An aspartate in a short helical turn sits amid the binding site on this target, a Tyr recombinase domain-containing protein from Acinetobacter. The binder is an antibody Fv, numbered sequentially along each chain. All structures and binding changes here are computed, and none has been checked by measurement.

Target: MTTVSRPKKPPPCNRRASDDEINAILEICNYADNKKISTKAQEVGWAVLFAIETAMRLGEITSMTWENVHIDAMYVHLPDTKNGLSRNIPLSEKAEHLLLKIKNRNHGNVLSISSETLSTLFRRYRNQCGIEDL

Starting Fv: VH: QVQLQQSGPEDVKPGASVKISCKASGYSIPDPLDTFNWVKQSPGKGLEWLAHIYFSGSKDYNPSLKSRATLTVDKSSSTVYLELRSLTSEDSSVYYCARPDYDESGGAEYYWGQGTTVTVSS VL: DIVMTQTPSSLPVSLGDQASISCRSSQSLVNSNGRNQLEWYLQKPGQSPKLLIYKVSKRYSGVPDRFSGSGSGTDFTLKISRVEAEDLGIYYCFQRAGIPFTFGAGTKLELK

Co-folded model of the target and the binder:
Amino acid sequence: MTTVSRPKKPPPCNRRASDDEINAILEICNYADNKKISTKAQEVGWAVLFAIETAMRLGEITSMTWENVHIDAMYVHLPDTKNGLSRNIPLSEKAEHLLLKIKNRNHGNVLSISSETLSTLFRRYRNQCGIEDL
Amino acid sequence: QVQLQQSGPEDVKPGASVKISCKASGYSIPDPLDTFNWVKQSPGKGLEWLAHIYFSGSKDYNPSLKSRATLTVDKSSSTVYLELRSLTSEDSSVYYCARPDYDESGGAEYYWGQGTTVTVSS
Amino acid sequence: DIVMTQTPSSLPVSLGDQASISCRSSQSLVNSNGRNQLEWYLQKPGQSPKLLIYKVSKRYSGVPDRFSGSGSGTDFTLKISRVEAEDLGIYYCFQRAGIPFTFGAGTKLELK
Repeated sequence: MTTVSRPKKPPPCNRRASDDEINAILEICNYADNKKISTKAQEVGWAVLFAIETAMRLGEITSMTWENVHIDAMYVHLPDTKNGLSRNIPLSEKAEHLLLKIKNRNHGNVLSISSETLSTLFRRYRNQCGIEDL
Repeated sequence: QVQLQQSGPEDVKPGASVKISCKASGYSIPDPLDTFNWVKQSPGKGLEWLAHIYFSGSKDYNPSLKSRATLTVDKSSSTVYLELRSLTSEDSSVYYCARPDYDESGGAEYYWGQGTTVTVSS
Repeated sequence: DIVMTQTPSSLPVSLGDQASISCRSSQSLVNSNGRNQLEWYLQKPGQSPKLLIYKVSKRYSGVPDRFSGSGSGTDFTLKISRVEAEDLGIYYCFQRAGIPFTFGAGTKLELK
């Protein structure tokens, strides 16, 4: 039985979401492959899918600019960060499709939402689906 | 309808440089994934991919160019440039620019310029 | 560099024949940055190349269904079920799976 007090070191919650969990989140985001991306909620759904395909963290995705995207060479360049070295992320065919789908929504940054907004909305939608460990 | 118009033929001597232009017309809304590829074709020989530049200014080069090439984009005129330096007779070729235009379904439409002939002779 | 080996170099045909052109990569294109980035082009005399097939097997818009592409990994094939006069020219395969992107040496489809 977990205690009512705050544990010093909670167990890791680093699991992959199931297909059903992903689909539930996408439904709340109003995200579908056949729908144009026009809302911040839809950007959250897009970001979840892109994270799955690239293994990028959501903060990296919100910071991504079109200058970082080398679509013909099938990679995204992540610039050096305070905690890491720059790297190139290979794009799968599904990641390519996601980028092509959103390419006309924003200029400069790929997404319009901030890392903080994405995290807040993702937690809200996740909680609405009854998912607690993502 | 997008069209690519390349600069005219160049006759130069070994050791010289050339700067070839490729102007896109029929431009509509800026596409951040616009990519201009440069492809070389020697007389009676096949095709060689040289480099590409995105409208954003990002670029990748074929290492065979050995740092002799520079790609630039002028966004205000929708013109891409390929500069080749230290030319030899092996650089005598037709140089094409080509632009894929990707739709949301992952299909691509390819637009090719008419080619620019570069002749390097003593 | 990924070397693309194209065979045959010349393919004489009669109109109405089936034609088959092979392209083999020195590395699996599945293990590169972009899976299935294998394209086929046709270049007619005095013209720039024109895209026929992309992503191994997808026909470009307006390309007749007598053209088909197949293959995976390192071995790829372009087939023309019934050659017409407009199909004559030089065919190239092209990989965009790894930089530098590379073309095959070409296959000249010509009348006997």

That aspartate, target Asp72, is ringed by heavy Thr35, Asn37, His52, Tyr54 and Tyr102 and light Arg96. Heavy Leu33 lies against target Trp66, Val69, Ile71 and Lys103, while light Ile99 and Phe101 cover target Ala73. Each mutant is compared with the template, the best design so far.

Taken on its own, heavy Ser56Thr is predicted to be binding-neutral. The serine in CDR-H2 rests against target Glu67; threonine, a methyl group larger, also reaches target Trp66. Small contacts shift elsewhere without evident profit, and the template stays.

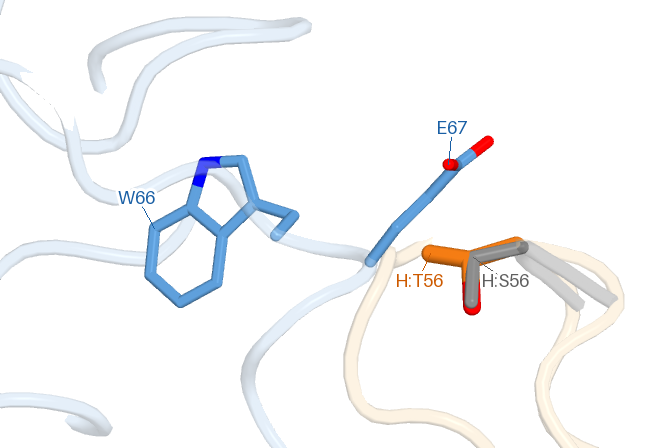
Heavy Ser56Thr beside target Trp66 and Glu67, with the old side chain gray, the new one orange and target residues blue. Dashes in these pictures mark polar contacts in a single prediction; the description keeps to bonds found in a majority of the models.

Flag on heavy His52Glu with heavy Tyr102Asn: a large predicted affinity loss. Both original rings touch target Asp72, and the CDR-H3 tyrosine also hydrogen-bonds to it and meets target Leu100. The mutant cannot be placed reliably, and this pair alone cannot show which mutation is responsible. Neither is kept.

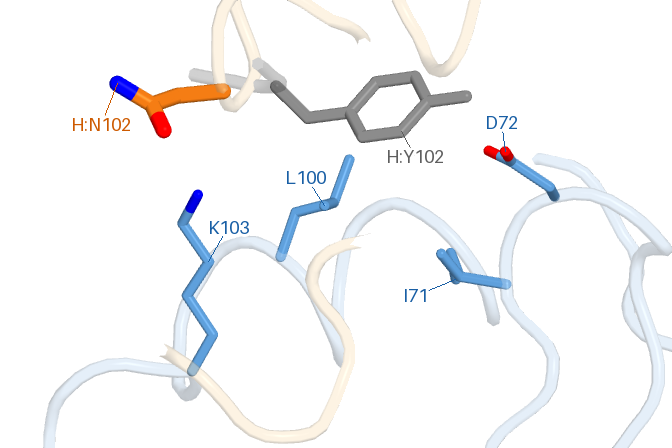
Heavy Tyr102Asn overlaid on the template pose, with target Ile71, Asp72, Leu100 and Lys103.

In this model, heavy Ser58Trp with light Phe101Tyr appears to leave the binder much worse at binding. The serine hydrogen-bonds to the backbone of target Glu67 and touches target His70; the phenylalanine covers target Ala73. No dependable pose emerges. Crowding by the indole or burial of the new hydroxyl could be at fault, and both mutations are dropped.

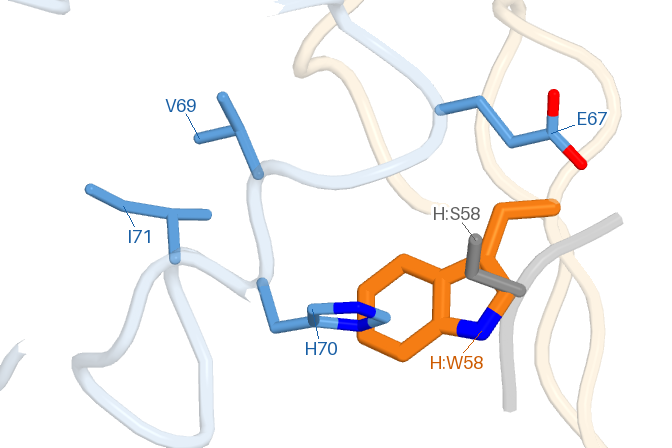
Heavy Ser58Trp with target Glu67, Val69, His70 and Ile71.

With light Asn36Gly, the template is expected to be matched as a binder. Neither residue at this CDR-L1 position holds a steady target contact. Heavy His52 gains a hydrogen bond to target Asp72, but the template is not displaced.

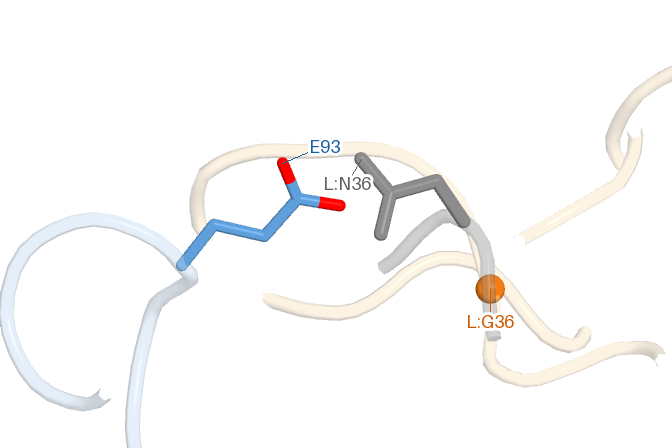
Light Asn36Gly near target Glu93.

Bottom line on heavy His52Glu alone: far poorer predicted binding. Replacing the CDR-H2 imidazole that touches target Asp72 leaves no trustworthy pose, plausibly because the two carboxylates repel. This rejected mutation is enough to account for the earlier loss alongside heavy Tyr102Asn, whose own effect remains unknown.

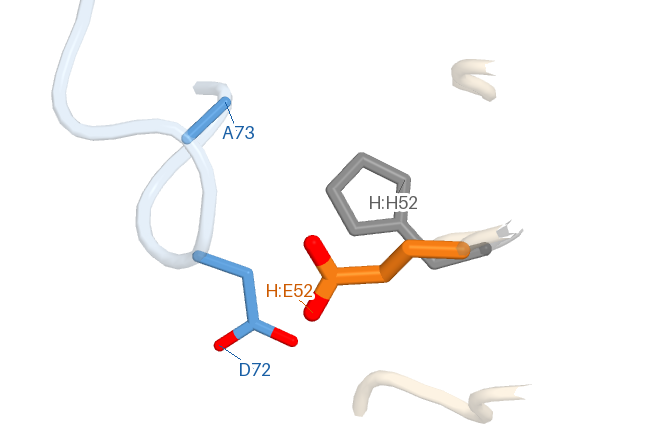
Heavy His52Glu overlaid on the template pose, with target Asp72 and Ala73.

In simulations of the complex, the light Asn36Gln mutant is predicted to bind about as favorably as the template. The longer amide finds no lasting partner either. Shortening and lengthening this side chain both seem immaterial, so asparagine stays.

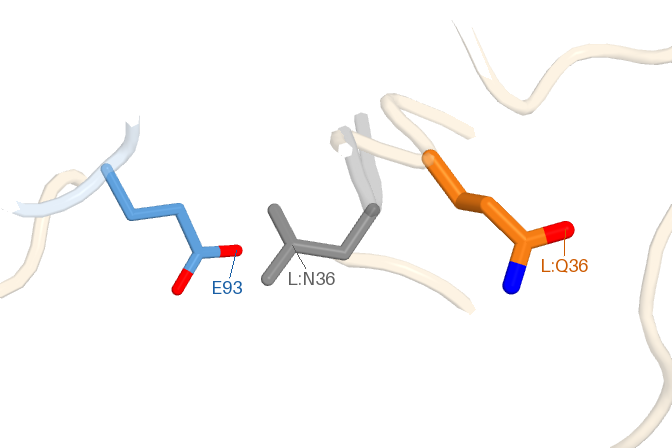
Light Asn36Gln near target Glu93.

Taken on its own, heavy Lys59Met appears binding-neutral in the calculation. Lysine and methionine alike only graze target His70, which suggests that the charge at this CDR-H2 position does little. The template is unchanged.

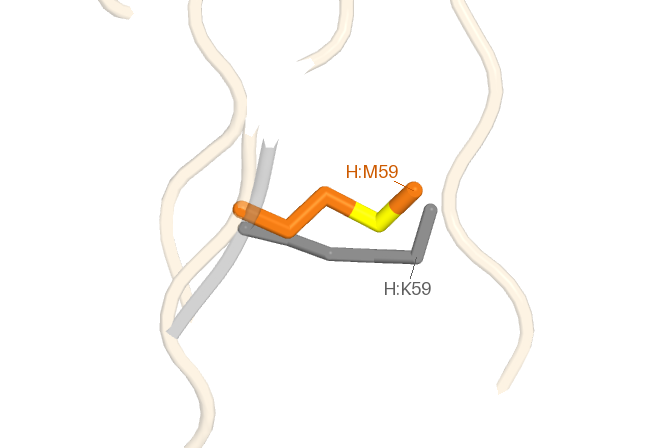
Heavy Lys59Met, with no target residue close enough to draw.

Flag on light Gly34Leu: a possible no-op for computed affinity. This CDR-L1 position makes no persistent target contact before or after, so the added hydrophobic bulk seems to have nothing to bury against. Glycine stays.

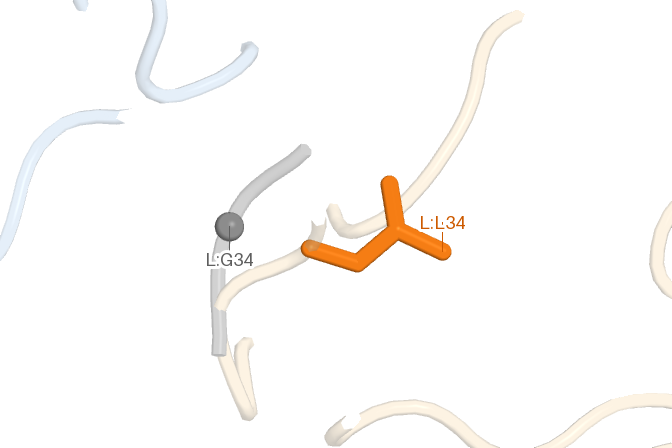
Light Gly34Leu, with the template overlaid on the mutant pose and no target residue within drawing range.

In this model, heavy Leu33Tyr with heavy Ser56Ile appears to weaken binding severely. The CDR-H1 leucine fits among target Trp66, Val69, Ile71 and Lys103, with the serine nearby at target Glu67. Enlarging both may overfill this area, but the mutant's pose is too uncertain to tell, and neither mutation is isolated. Both are discarded.

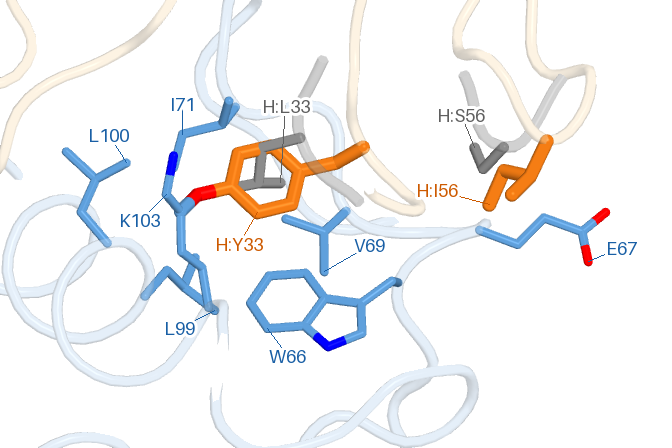
Heavy Leu33Tyr and Ser56Ile with target Trp66, Glu67, Val69, Ile71, Leu100 and Lys103.

If heavy Tyr102Asp goes ahead, the mutant is expected roughly to equal the template. The tyrosine's contacts with target Asp72 and Leu100 vanish, and the aspartate makes no steady replacements. Light Lys55 loses its salt bridge to target Glu96 and light Phe101 leaves target Ala73, while heavy Tyr54 and Asp60 gain contacts that may compensate. The tyrosine seems dispensable, though it stays in the template.

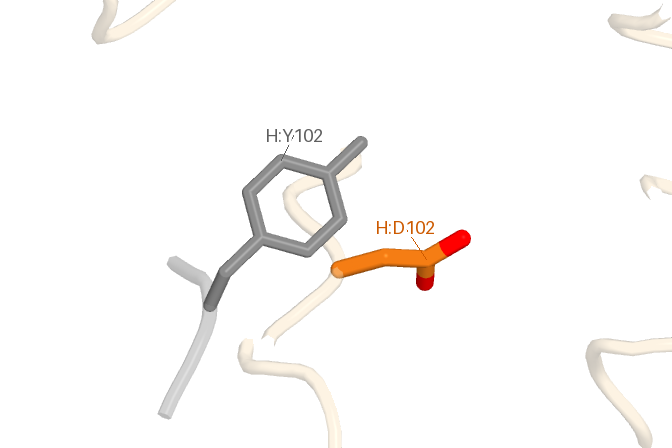
Heavy Tyr102Asp, with the template overlaid on the mutant pose and no target residue near enough to show.

Bottom line on light Ser32Gln with light Asn33Asp: predicted binding essentially unaffected. Light position 32 stays out of steady contact, and light position 33 goes from brushing target Pro90 and Leu91 to brushing Leu91 and Ser92. This stretch of CDR-L1 looks peripheral, and neither mutation is adopted.

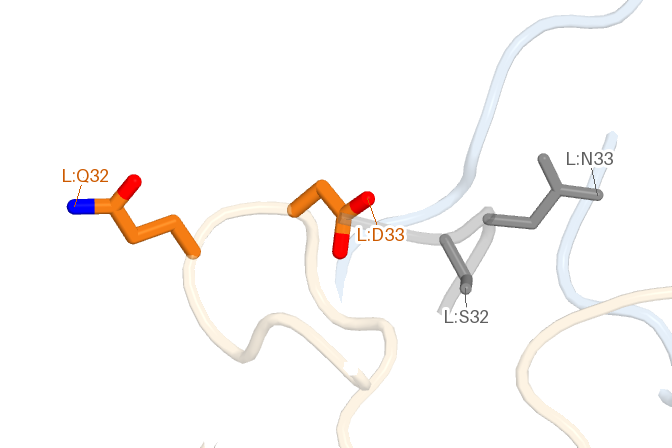
Light Ser32Gln and Asn33Asp, with the template overlaid on the mutant pose and no target residue close enough to draw.

In simulations, the mutant combining heavy Ser56Ala and heavy Asp60Thr is predicted to bind less favorably than the template. The aspartate hydrogen-bonds to target His70 and Tyr75, and the serine touches target Glu67. Losing the carboxylate is a plausible cause, but the pose is unresolved and the alanine could contribute. The template stands.

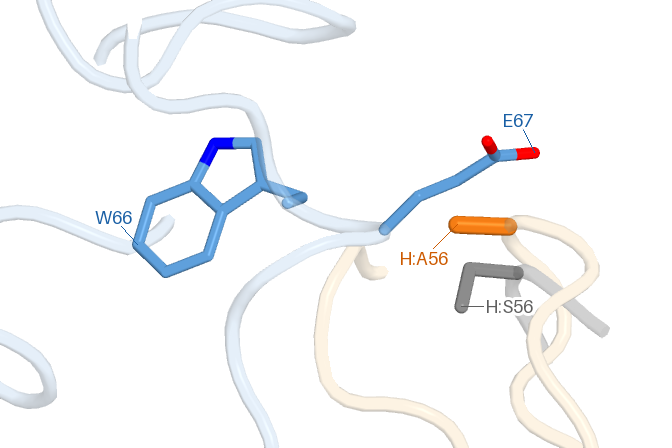
Heavy Ser56Ala beside target Trp66 and Glu67.

Taken on its own, light Ile99Leu appears to favor binding in the model. Both isomers rest on target Ala73 from CDR-L3, and heavy Tyr54 gains a contact with target Asp72. Moving the branch away from the backbone may improve the fit, though the contacts say little about why. This mutant becomes the template.

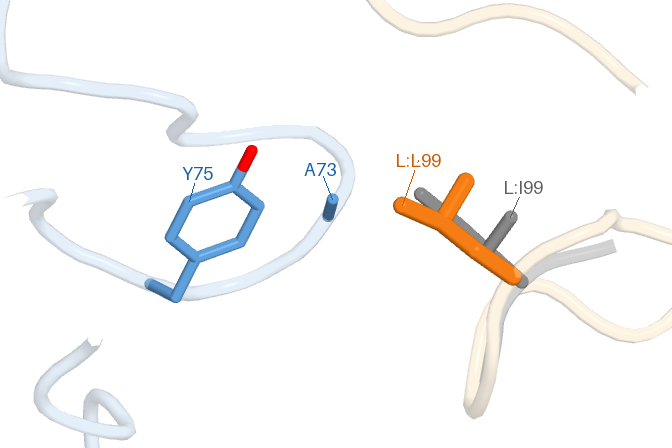
Light Ile99Leu with target Ala73 and Tyr75.

Flag on heavy Tyr102Arg: a large predicted affinity gain. In the current template, the tyrosine hydrogen-bonds to target Asp72, touches it and target Leu100, and makes a backbone hydrogen bond to target Lys103. Arginine trades all this for a salt bridge to Asp72, while light Arg96 loses its own bridge there. Since aspartate at heavy position 102 was neutral, the gain probably reflects a well-placed guanidinium more than removal of the ring. The arginine joins light Leu99 in the template.

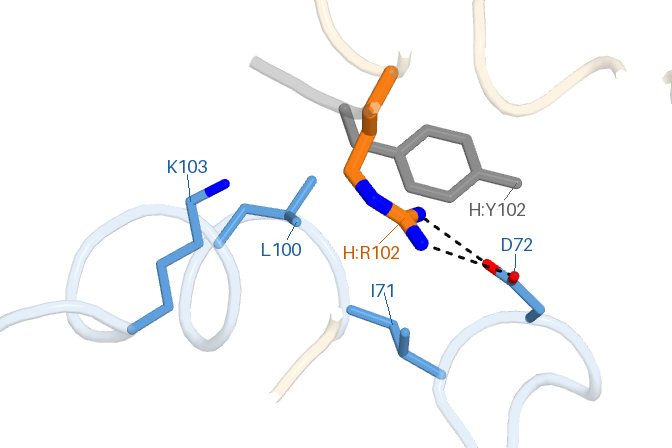
Heavy Tyr102Arg with target Ile71, Asp72, Leu100 and Lys103.

In this model, heavy Ser56Arg with heavy Arg102Lys appears to leave the binder far worse at binding. The serine now hydrogen-bonds to the backbone of target Trp66 and touches Trp66 and Glu67, where arginine may not fit. Lysine keeps the charge that pairs with target Asp72 but lacks the guanidinium's reach and flat geometry. With no reliable pose, either could be responsible, and neither is kept.

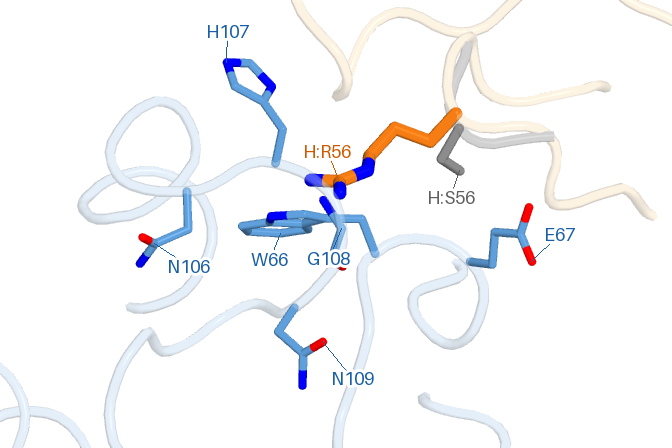
Heavy Ser56Arg overlaid on the template pose, with target Trp66, Glu67 and Asn106 through Asn109.

If heavy Arg102Tyr and light Leu99Val go ahead, the template is expected to remain much the better binder. The tyrosine recovers its former contacts and light Arg96 again bridges to target Asp72, while the shorter valine hardly reaches target Ala73. Undoing the favorable arginine likely explains much of the loss, with valine's share unknown. The template is retained.

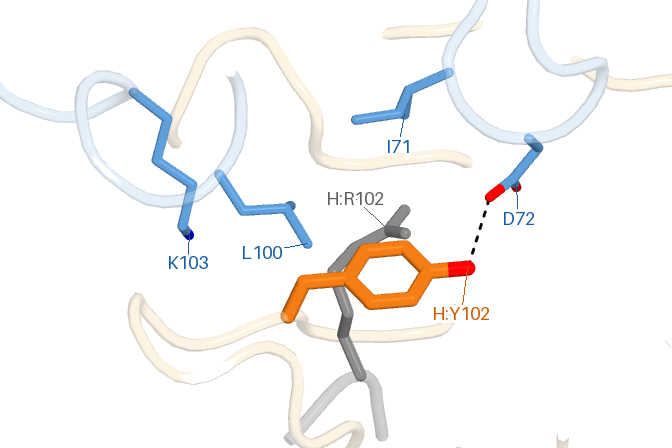
Heavy Arg102Tyr with target Ile71, Asp72, Leu100 and Lys103.

Bottom line on heavy Asp34Ser with heavy Ser58Gly: improved predicted binding. Heavy position 34 has no steady target contact either way. The template's heavy Ser58 touches target Glu67 and His70 and hydrogen-bonds to the backbone of target Val69, whereas glycine only skims Glu67. Heavy Pro32 gains target Lys103, and heavy Ser56 loses Glu67. These contacts do not explain the gain; less negative charge or a more accommodating loop might. Both mutations are carried forward, with the credit undivided.

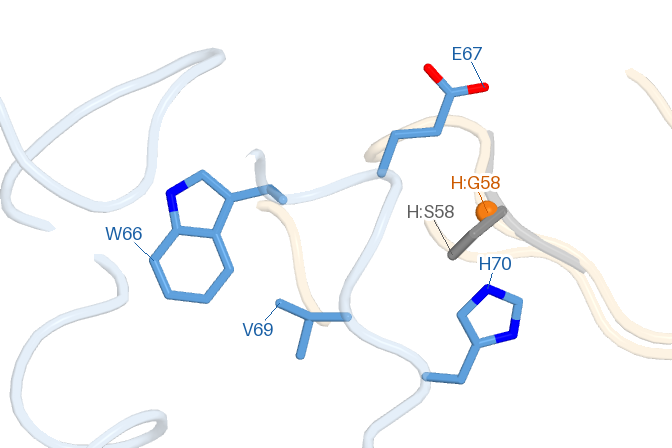
Heavy Ser58Gly with target Trp66, Glu67, Val69 and His70.

The best design overall carries heavy Asp34Ser, Ser58Gly and Tyr102Arg with light Ile99Leu. Its interface is confidently modelled, and its predicted binding is far better than that of the starting Fv.

Final Fv: VH: QVQLQQSGPEDVKPGASVKISCKASGYSIPDPLSTFNWVKQSPGKGLEWLAHIYFSGGKDYNPSLKSRATLTVDKSSSTVYLELRSLTSEDSSVYYCARPDRDESGGAEYYWGQGTTVTVSS VL: DIVMTQTPSSLPVSLGDQASISCRSSQSLVNSNGRNQLEWYLQKPGQSPKLLIYKVSKRYSGVPDRFSGSGSGTDFTLKISRVEAEDLGIYYCFQRAGLPFTFGAGTKLELK

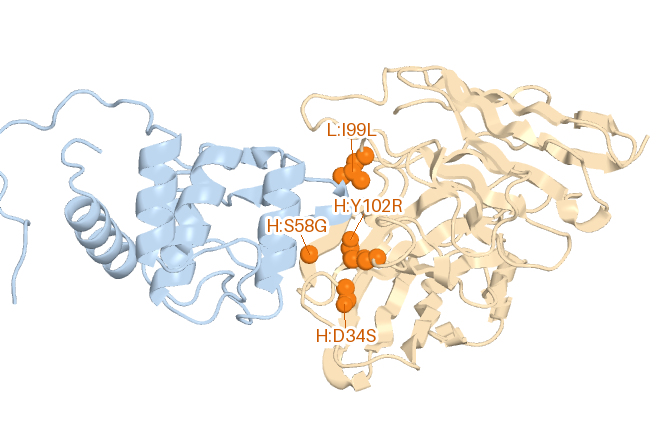
The final complex, with the target pale blue, the binder pale orange and side chains that differ from the start as orange spheres.

The predictions favor a binder organized around target Asp72, with arginine at heavy position 102 for a salt bridge, heavy Thr35 hydrogen-bonding to the aspartate and heavy Tyr54 bonding to the adjoining backbone. Glutamate at heavy position 52 is the clearest thing to avoid.

On one side, the modelled interface puts heavy Pro32 and Leu33 against the largely nonpolar patch of target Trp66, Val69, Ile71 and Leu100, with heavy Asp31 pairing with target Lys103. On the other, light Leu99, preferred over isoleucine, joins light Phe101 on target Ala73, while light Arg35 touches target Met74. Heavy Asp60 supplies hydrogen bonds to target His70 and Tyr75.

Small residues appear to suit heavy positions 56 and 58. Bulky replacements there or at heavy position 33, and loss of heavy Asp60, merit caution, although each was tried only within an unfavorable pair. The mutations tried at light positions 32, 33, 34 and 36 and heavy position 59 offer no predicted benefit.